# Nanobody mutations against a putative HTH-type transcriptional regulator

The target is a putative HTH-type transcriptional regulator from Desulfovibrionaceae, possibly a single domain of it: MDGTELVMVPLVQARLAAGSGSFESSGEVNGRYAFRNEFLSRRGNPAQMVLMRVAGDSMEPKIENDDTVLIDQSQREPRPGQVYAIGVEDMVYLKMIDTLPGKMLLKSYNPAYPPIEVDIEGDLVHGVRIIGHVVWVGRELP

The starting nanobody, numbered sequentially along the chain, is: DVQLQASGGGSVQAGGSLRLSCVASQNVVDFQYQGWYRQVPGSQRERVALISKDKIIYAGSVEGRFTISRDNAKNSIYLQMNNLKPEDSAVYYCRAIYRKFYWGQGTQVTVSS

Structure prediction before any mutation:
Amino acid sequence: MDGTELVMVPLVQARLAAGSGSFESSGEVNGRYAFRNEFLSRRGNPAQMVLMRVAGDSMEPKIENDDTVLIDQSQREPRPGQVYAIGVEDMVYLKMIDTLPGKMLLKSYNPAYPPIEVDIEGDLVHGVRIIGHVVWVGRELP
Amino acid sequence: DVQLQASGGGSVQAGGSLRLSCVASQNVVDFQYQGWYRQVPGSQRERVALISKDKIIYAGSVEGRFTISRDNAKNSIYLQMNNLKPEDSAVYYCRAIYRKFYWGQGTQVTVSS
């Protein structure tokens, strides 16, 4: 493996195709960004990574509106304190996940957004999915 | 423990208008997200309009024709639907995200040609 090799990572819309909970390769792609293979491989599986533009303020101050996040879709097992992309129908949200017996708490950095409780085995699980692990954040300055 | 009550559906000729209302059972000042979805039998629900703190998103098929609004004093969101087309016929559901994910019961909209 050549760690100096560049990997092109697609920038996708924050939308899920057909409500399936996964970013589809047939979805609209707004460009591709080059990263070193070594950099990506140390954070996860480059073949399963996408970039997404952040919309909203729920993760401020750590992740701000118009930031770009790198999401590794191969990492879907919830780990406490880590940030994940969460699919709800066709929408994608960024949340930290704390796990409890039979439940998940979806938490925001912004305290104006209280934790959201998801019952893993209840009706509320329908349409709620972990899409991937957020492993990097980039910010374009004005 | 939050209940959402949708109303305002009905039958209307193509080109007509309807206004849907969704009333929450308790104070909704801090709802994180609210919106409208619709479903045609045999299909998945699709987002029609979503309102968050300061952003509004519409499905492309309704942009320019539908307007979502929120009245926090009345614990309500609205969907003004103008220039209705037969393909807008569906059951419309309101949705809110607060401390859990909530759905309202559907209200039928039928647009005849």

Every structure and effect on binding described here is a computed estimate, not an experimental measurement.

## Trial 1: Y33N and I97N

Would the Y33N/I97N variant be predicted to bind more weakly or more strongly than the starting design? More weakly, most likely.

In the starting design, Tyr33 of CDR1 rests against target Tyr93, and Ile97 of CDR3 against target Ile116. With asparagine at both positions, the complex cannot be modelled reliably. Small polar amides probably replace these nonpolar contacts poorly, though either mutation could be responsible. The starting design remains the template for further mutations.

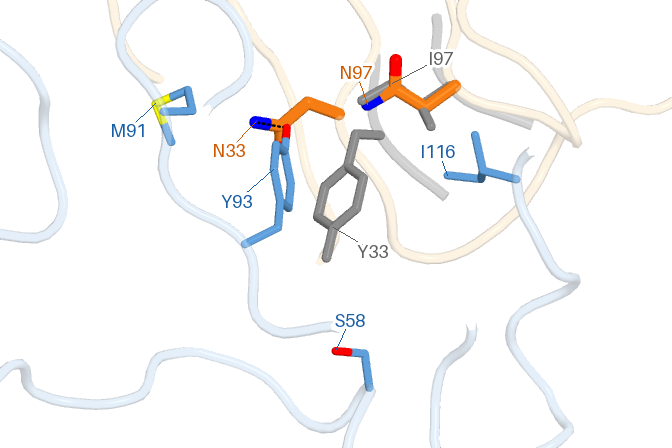
Y33N and I97N near target Met91, Tyr93 and Ile116, with old side chains gray, new ones orange and target residues blue. In every panel, a dashed line is a polar contact in that particular model; the description keeps to bonds found in a majority of the models.

## Trial 2: I57V and R99H

After I57V and R99H, is the nanobody expected to bind more or less avidly? Apparently neither; binding looks unchanged.

Ile57 in CDR2 only grazes target Met91, so valine has little to lose. In CDR3, His99 gives up arginine's packing against target Pro114 but keeps the hydrogen bond to target Glu117. That bond joins two backbones, which may explain the tolerance. Neither mutation is kept.

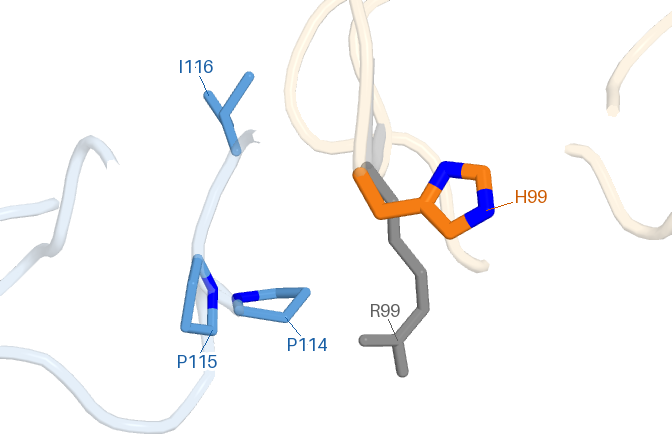
R99H beside target Pro114, Pro115 and Ile116.

## Trial 3: R95K and F101Y

Is the R95K/F101Y variant predicted to bind more strongly? No, it appears to bind far more weakly.

Both positions lie in CDR3. Arg95 makes only marginal contact with target Val88, whereas Phe101 nestles among target Val88, Leu106, Ile116, Val118 and Val128. The variant has no dependable binding pose. Tyrosine's hydroxyl may be costly to bury in this oily patch, but R95K could also contribute. The template stays.

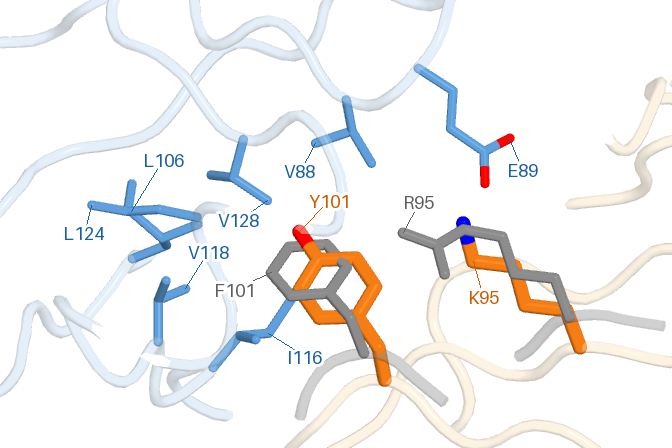
F101Y and R95K with target residues including Val88, Leu106, Ile116 and Val128.

## Trial 4: K55L and F101R

Do K55L and F101R increase predicted binding, decrease it or leave it unchanged? They decrease it sharply.

Lys55 of CDR2 merely brushes target Ala55, so the likelier cause is Arg101, which brings a charge to the hydrophobic patch that held phenylalanine. No reliable pose emerges to confirm this, and both mutations are discarded.

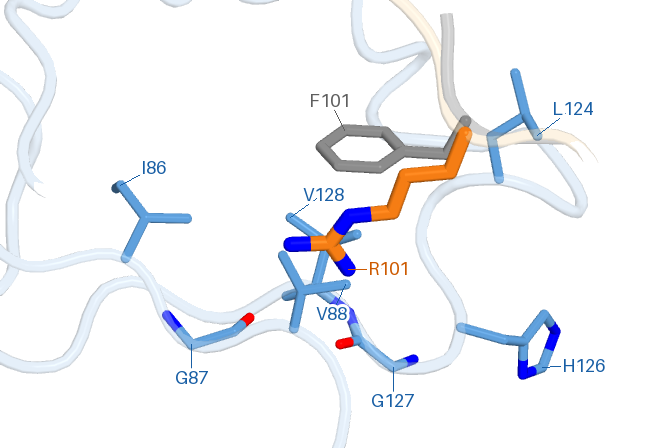
F101R, laid onto the earlier design's pose, near target Val88, Leu124 and Val128.

## Trial 5: D30H and Q32L

Would D30H with Q32L make modelled binding weaker or stronger than the template's? Stronger, most likely.

In CDR1, Asp30 has no stable partner, but His30 lies against target Ala112 and Tyr113. Gln32 contacts target Tyr113 and Ile116 and hydrogen-bonds to the backbone of target Pro114. Leu32 instead meets target Val88, Tyr93 and Ile116, and its backbone hydrogen-bonds to that tyrosine.

The pose shifts, moving the nanobody's Tyr33 from target Tyr93 to Val88 and Glu89. A ring and a nonpolar side chain plausibly suit this largely hydrophobic surface, though their contributions cannot be separated. This variant becomes the template.

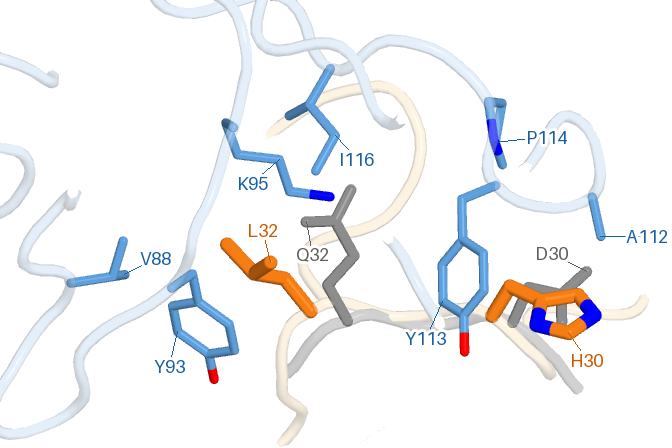
Q32L and D30H, with the old binder laid onto the new pose, near target Tyr93, Ala112, Tyr113 and Ile116.

## Trial 6: S52D

After S52D, does the modelled nanobody bind more or less avidly? More avidly, it seems.

Ser52 in CDR2 scarcely reaches target Met91 and Tyr93. Asp52 packs against both and hydrogen-bonds to the tyrosine, whose hydroxyl is a natural partner for a carboxylate. The nanobody's Leu50 and Lys55 also settle against target Met91. The gain belongs to this one mutation, although it may come partly from these neighbouring adjustments. S52D joins the template.

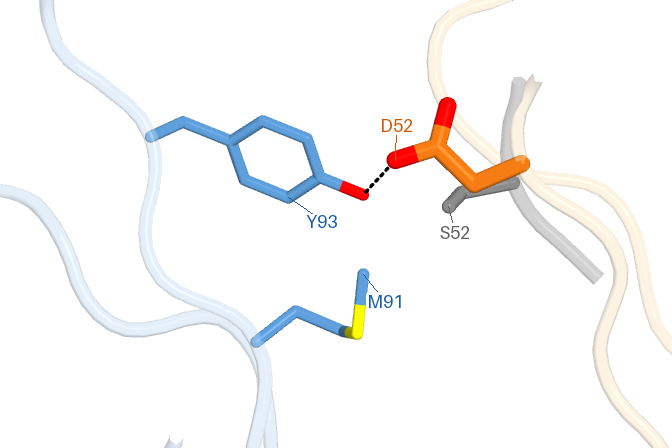
S52D beside target Met91 and Tyr93.

## Trial 7: K55Q and R99T

Is stronger binding predicted for the K55Q/R99T variant? No, it appears comparable.

Gln55 contacts target Met91 as lysine does. Thr99 preserves both the packing against target Pro114 and the backbone bond to target Glu117. Neither positive charge seems necessary, and the template is unchanged.

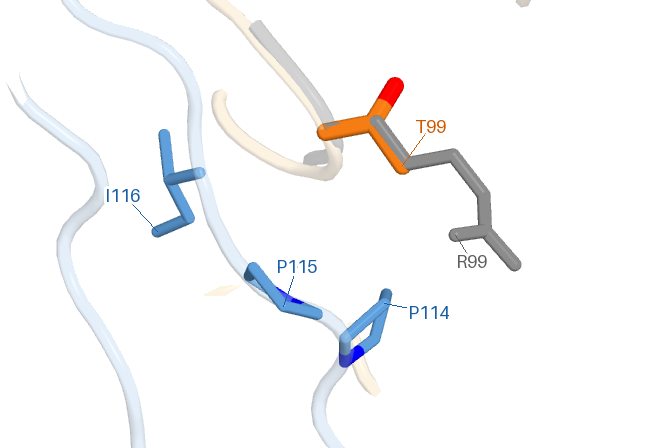
R99T next to target Pro114, Pro115 and Ile116.

## Trial 8: D54N

Is predicted binding increased, decreased or unchanged by D54N? It is essentially unchanged.

Asp54 in CDR2 has no lasting contact. Asn54, whose amide can donate a hydrogen bond, forms one with the backbone of target Ala55 and packs against that residue. Meanwhile, the nanobody's Asp52 loses its packing on target Met91 and Tyr93, which may offset the gain. The mutation is not adopted here.

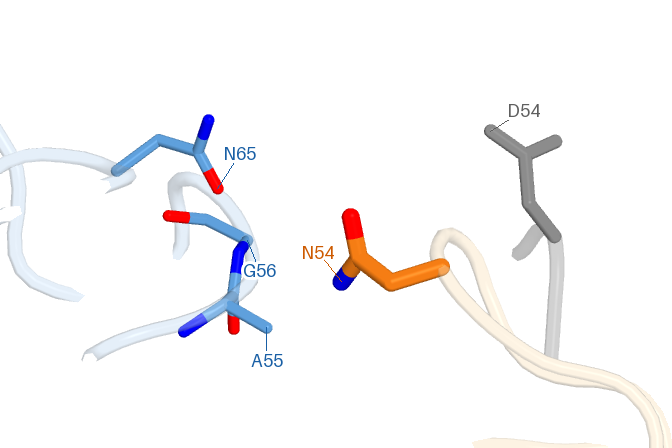
D54N near target Ala55, Gly56 and Asn65.

## Trial 9: H30L, L32W and Y98F

Would a variant with H30L, L32W and Y98F be expected to bind more weakly or more strongly than the template? More weakly, most likely.

Leu30 loses histidine's contacts with target Ala112 and Tyr113. The bulky Trp32 still meets target Tyr93 and Ile116, but exchanges target Lys95 for Tyr113. In CDR3, Phe98 touches target Pro114 just as tyrosine does. The CDR1 changes are therefore the likelier causes, and all three mutations are dropped.

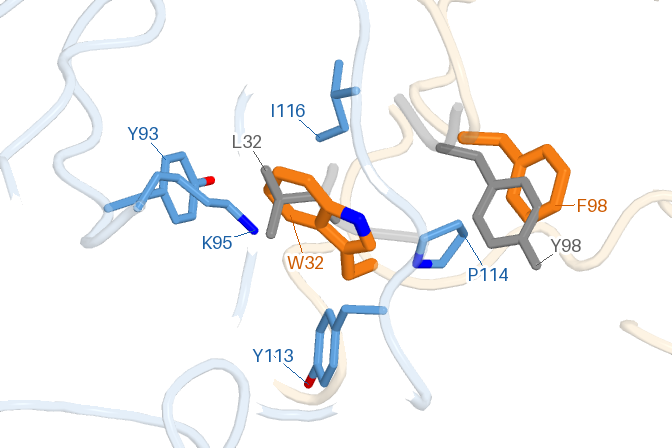
L32W and Y98F among target Tyr93, Lys95, Tyr113, Pro114 and Ile116.

## Trial 10: I97V and R99T

With I97V and R99T, is predicted binding more or less avid? More avid, it seems.

Val97 retains isoleucine's contact with target Ile116, and Thr99 retains arginine's contacts with target Pro114 and Glu117. Elsewhere, small gains and losses are mixed, so the contacts do not explain the improvement. R99T brought no benefit alongside K55Q, which hints at a role for valine without isolating it. Both mutations enter the template.

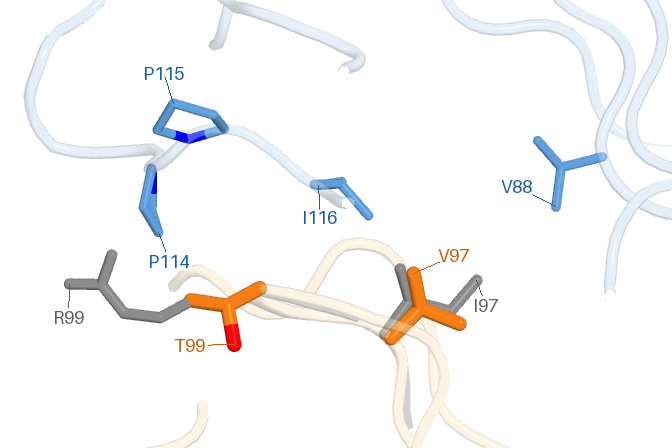
R99T and I97V near target Val88, Pro114 and Ile116.

## Trial 11: D52N, K53D and V97P

Is the D52N/K53D/V97P variant predicted to bind more strongly? No, it appears to bind much more weakly.

Asn52 keeps the hydrogen bond to target Tyr93. Lys53 in CDR2, however, forms a salt bridge with target Asp57 and a hydrogen bond with target Tyr113, and aspartate loses both. Pro97 also loses contact with target Ile116. Charge reversal near an acidic residue and a proline that constrains the backbone are both plausible causes. The template stays.

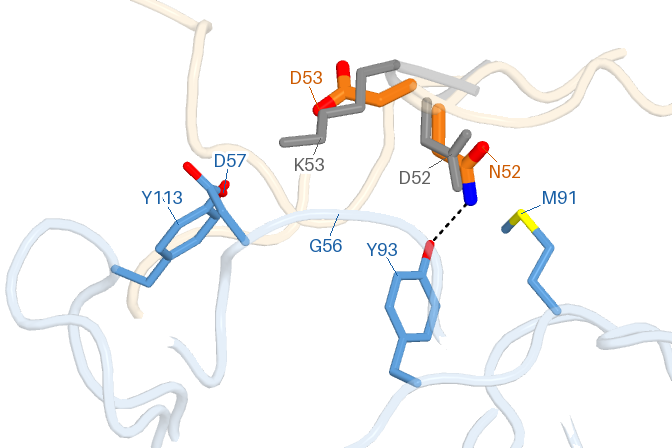
D52N and K53D near target Asp57, Met91, Tyr93 and Tyr113.

## Trial 12: L32P

Does L32P increase, decrease or preserve predicted binding? It decreases it greatly.

Leu32 rests against target Tyr93 and Ile116, while Pro32 reaches only target Tyr113. The nanobody's His30 loses both its partners, and its Tyr33 leaves target Met91. Proline's rigid ring probably reshapes CDR1 as well as removing leucine's packing. Leucine is retained.

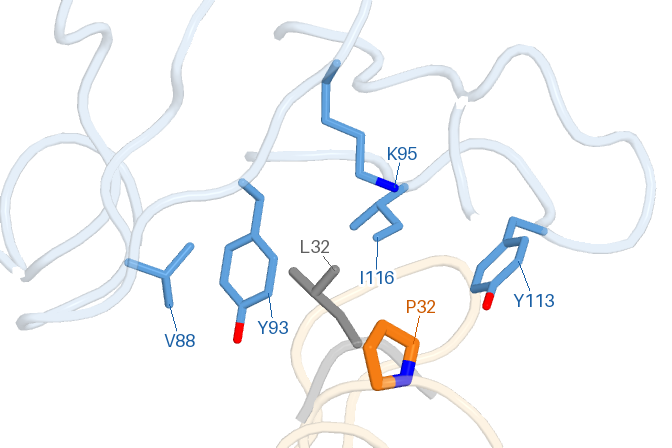
L32P among target Tyr93, Tyr113 and Ile116.

## Trial 13: H30V, K100N and F101R

Would H30V, K100N and F101R together give weaker or stronger modelled binding? Far weaker, most likely.

Lys100 in CDR3 only skims target Ile116 and Glu117. The other mutations remove more substantial contacts: His30 with target Ala112 and Tyr113, and Phe101 with target Val88, Val118, Asp123 and Val128. No trustworthy pose is found. Arginine again seems a poor match for a mostly nonpolar site, though it is not tested alone. None is kept.

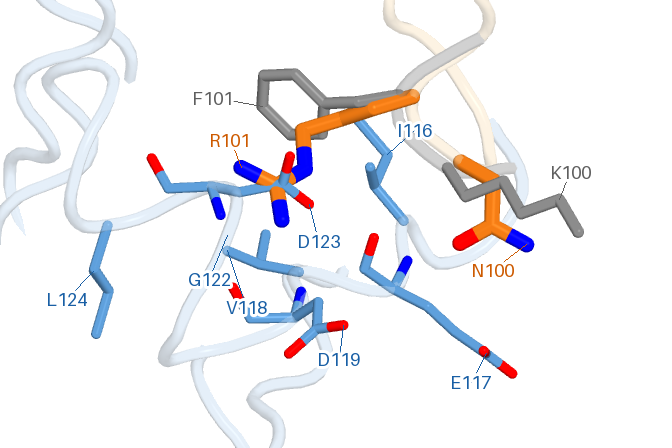
F101R and K100N, laid onto the earlier design's pose, near target Ile116, Glu117, Val118 and Asp123.

## Trial 14: Q34M, D54N and K55S

After Q34M, D54N and K55S, is the nanobody expected to bind more or less avidly? More avidly, it seems.

Position 34 in CDR1 has no persistent target contact as either residue. Asn54 adds a hydrogen bond to the backbone of target Ala55, and Ser55, like lysine, only grazes target Met91. The nanobody's Ile57 gains contact with target Asp90. Because D54N alone was neutral on an earlier template, its bond may not be the whole explanation. All three mutations are carried forward.

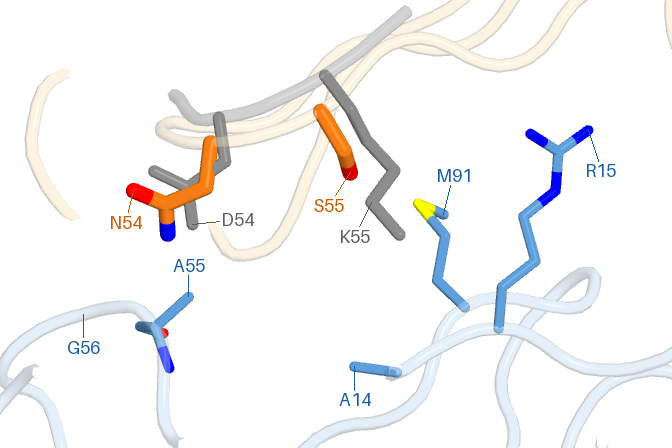
D54N and K55S near target Ala14, Ala55 and Met91.

## Trial 15: L32I, L50T and S55G

Is stronger binding predicted with L32I, L50T and S55G? No, it appears weaker.

Ile32 keeps leucine's partners and adds target Tyr113. In CDR2, Thr50 holds on to target Met91 but loses leucine's contact with target Glu89, and Gly55 makes no consistent contact. The nanobody's Tyr33 also leaves target Glu89, and its Ile57 leaves target Met91. Thinner packing around these two target residues may account for the decline. The template stays.

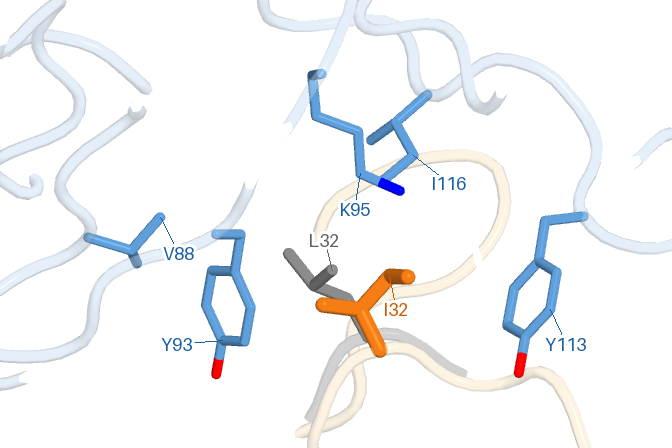
L32I among target Tyr93, Tyr113 and Ile116.

## Trial 16: Y33W and F101K

Do Y33W and F101K raise predicted binding, lower it or leave it alone? They lower it sharply.

Tyr33 now fits against target Val88, Glu89 and Met91, and Phe101 against target Val88, Leu124 and Val128. The variant cannot be placed on the target with confidence. Tryptophan may be too bulky, lysine's charge may be unwelcome among nonpolar residues, or both. Neither is adopted.

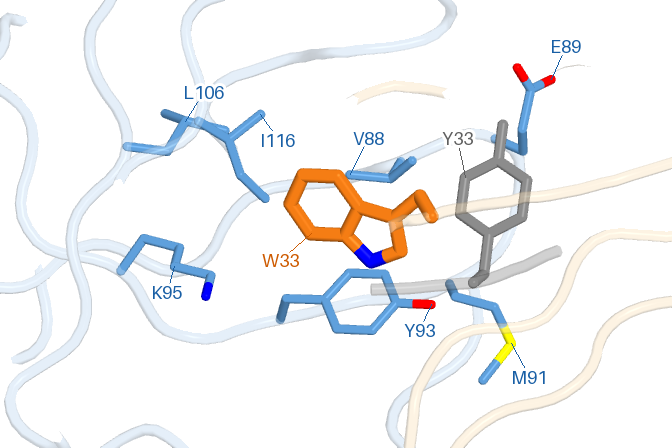
Y33W near target Val88, Glu89, Met91 and Tyr93.

## Trial 17: H30Y

Would the H30Y variant be predicted to bind more weakly or more strongly than the template? Probably neither; the two are roughly equal.

Tyr30 lies against target Ala112 and Tyr113 just as histidine does, suggesting that either flat ring can serve here. The template keeps His30.

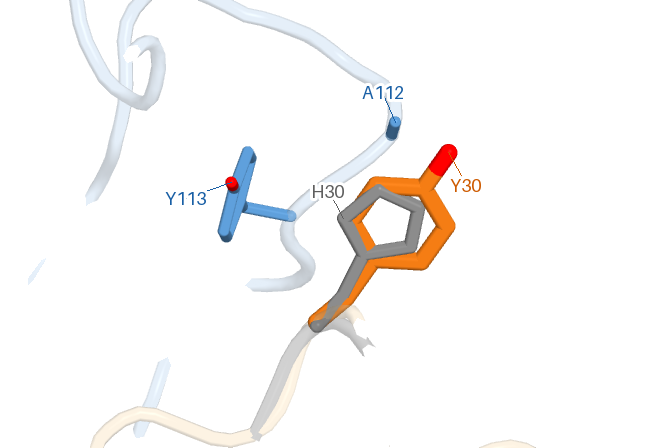
H30Y beside target Ala112 and Tyr113.

## Trial 18: D52G and F101G

After D52G and F101G, is modelled binding more or less avid? Apparently neither; it looks unchanged.

Gly52 loses the hydrogen bond to target Tyr93, and Gly101 retains only a faint contact with target Leu124. The nanobody may partly compensate: Leu32 gains a backbone bond to target Tyr93, Ser55 meets target Met91, and Val97 moves from target Ile116 to Leu124. The contacts do not fully explain this tolerance, but leaving the hydrophobic patch unfilled seems less costly than putting a polar group into it. The template stays.

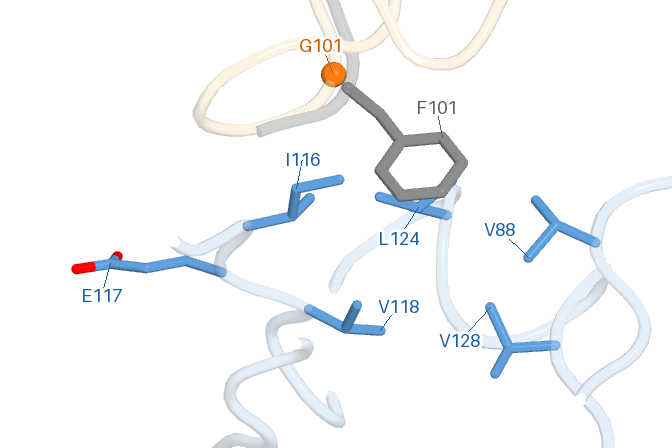
F101G near target Val88, Ile116, Val118, Leu124 and Val128.

## The final design

The best design comes from trial 14 and carries D30H, Q32L, Q34M, S52D, D54N, K55S, I97V and R99T. It is predicted to bind far better than the starting nanobody, with a confidently modelled interface.

Its sequence is: DVQLQASGGGSVQAGGSLRLSCVASQNVVHFLYMGWYRQVPGSQRERVALIDKNSIIYAGSVEGRFTISRDNAKNSIYLQMNNLKPEDSAVYYCRAVYTKFYWGQGTQVTVSS

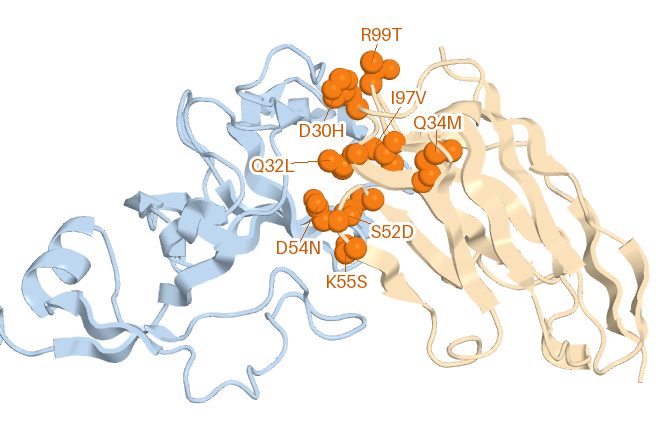
The final complex, with the target pale blue, the nanobody pale orange and the side chains that differ from the start as orange spheres.

## What this target wants from a binder

In CDR1, the predictions favor a ring at position 30, histidine or tyrosine, against target Ala112 and Tyr113. They favor leucine at 32 against target Tyr93 and Ile116, and tyrosine at 33 across target Val88, Glu89 and Met91.

In CDR2, they favor Leu50 and Ile57 around target Met91, and a positive Lys53 facing target Asp57. Asp52 helps relative to serine but appears dispensable in at least one combination. Framework residues Tyr37 and Arg47, never varied, supply polar contacts to target Glu89, and Arg47 also pairs with target Asp90.

In CDR3, they favor a compact nonpolar residue at 97 against target Ile116 and a backbone bond from 99 to target Glu117, which survives several side chains. Phenylalanine suits position 101, although glycine is tolerated alongside D52G.

The clearest mutation to avoid is proline at 32. On the less direct evidence of combined mutations, the predictions also disfavor aspartate at 53, asparagine or proline at 97, and tyrosine, arginine or lysine at 101.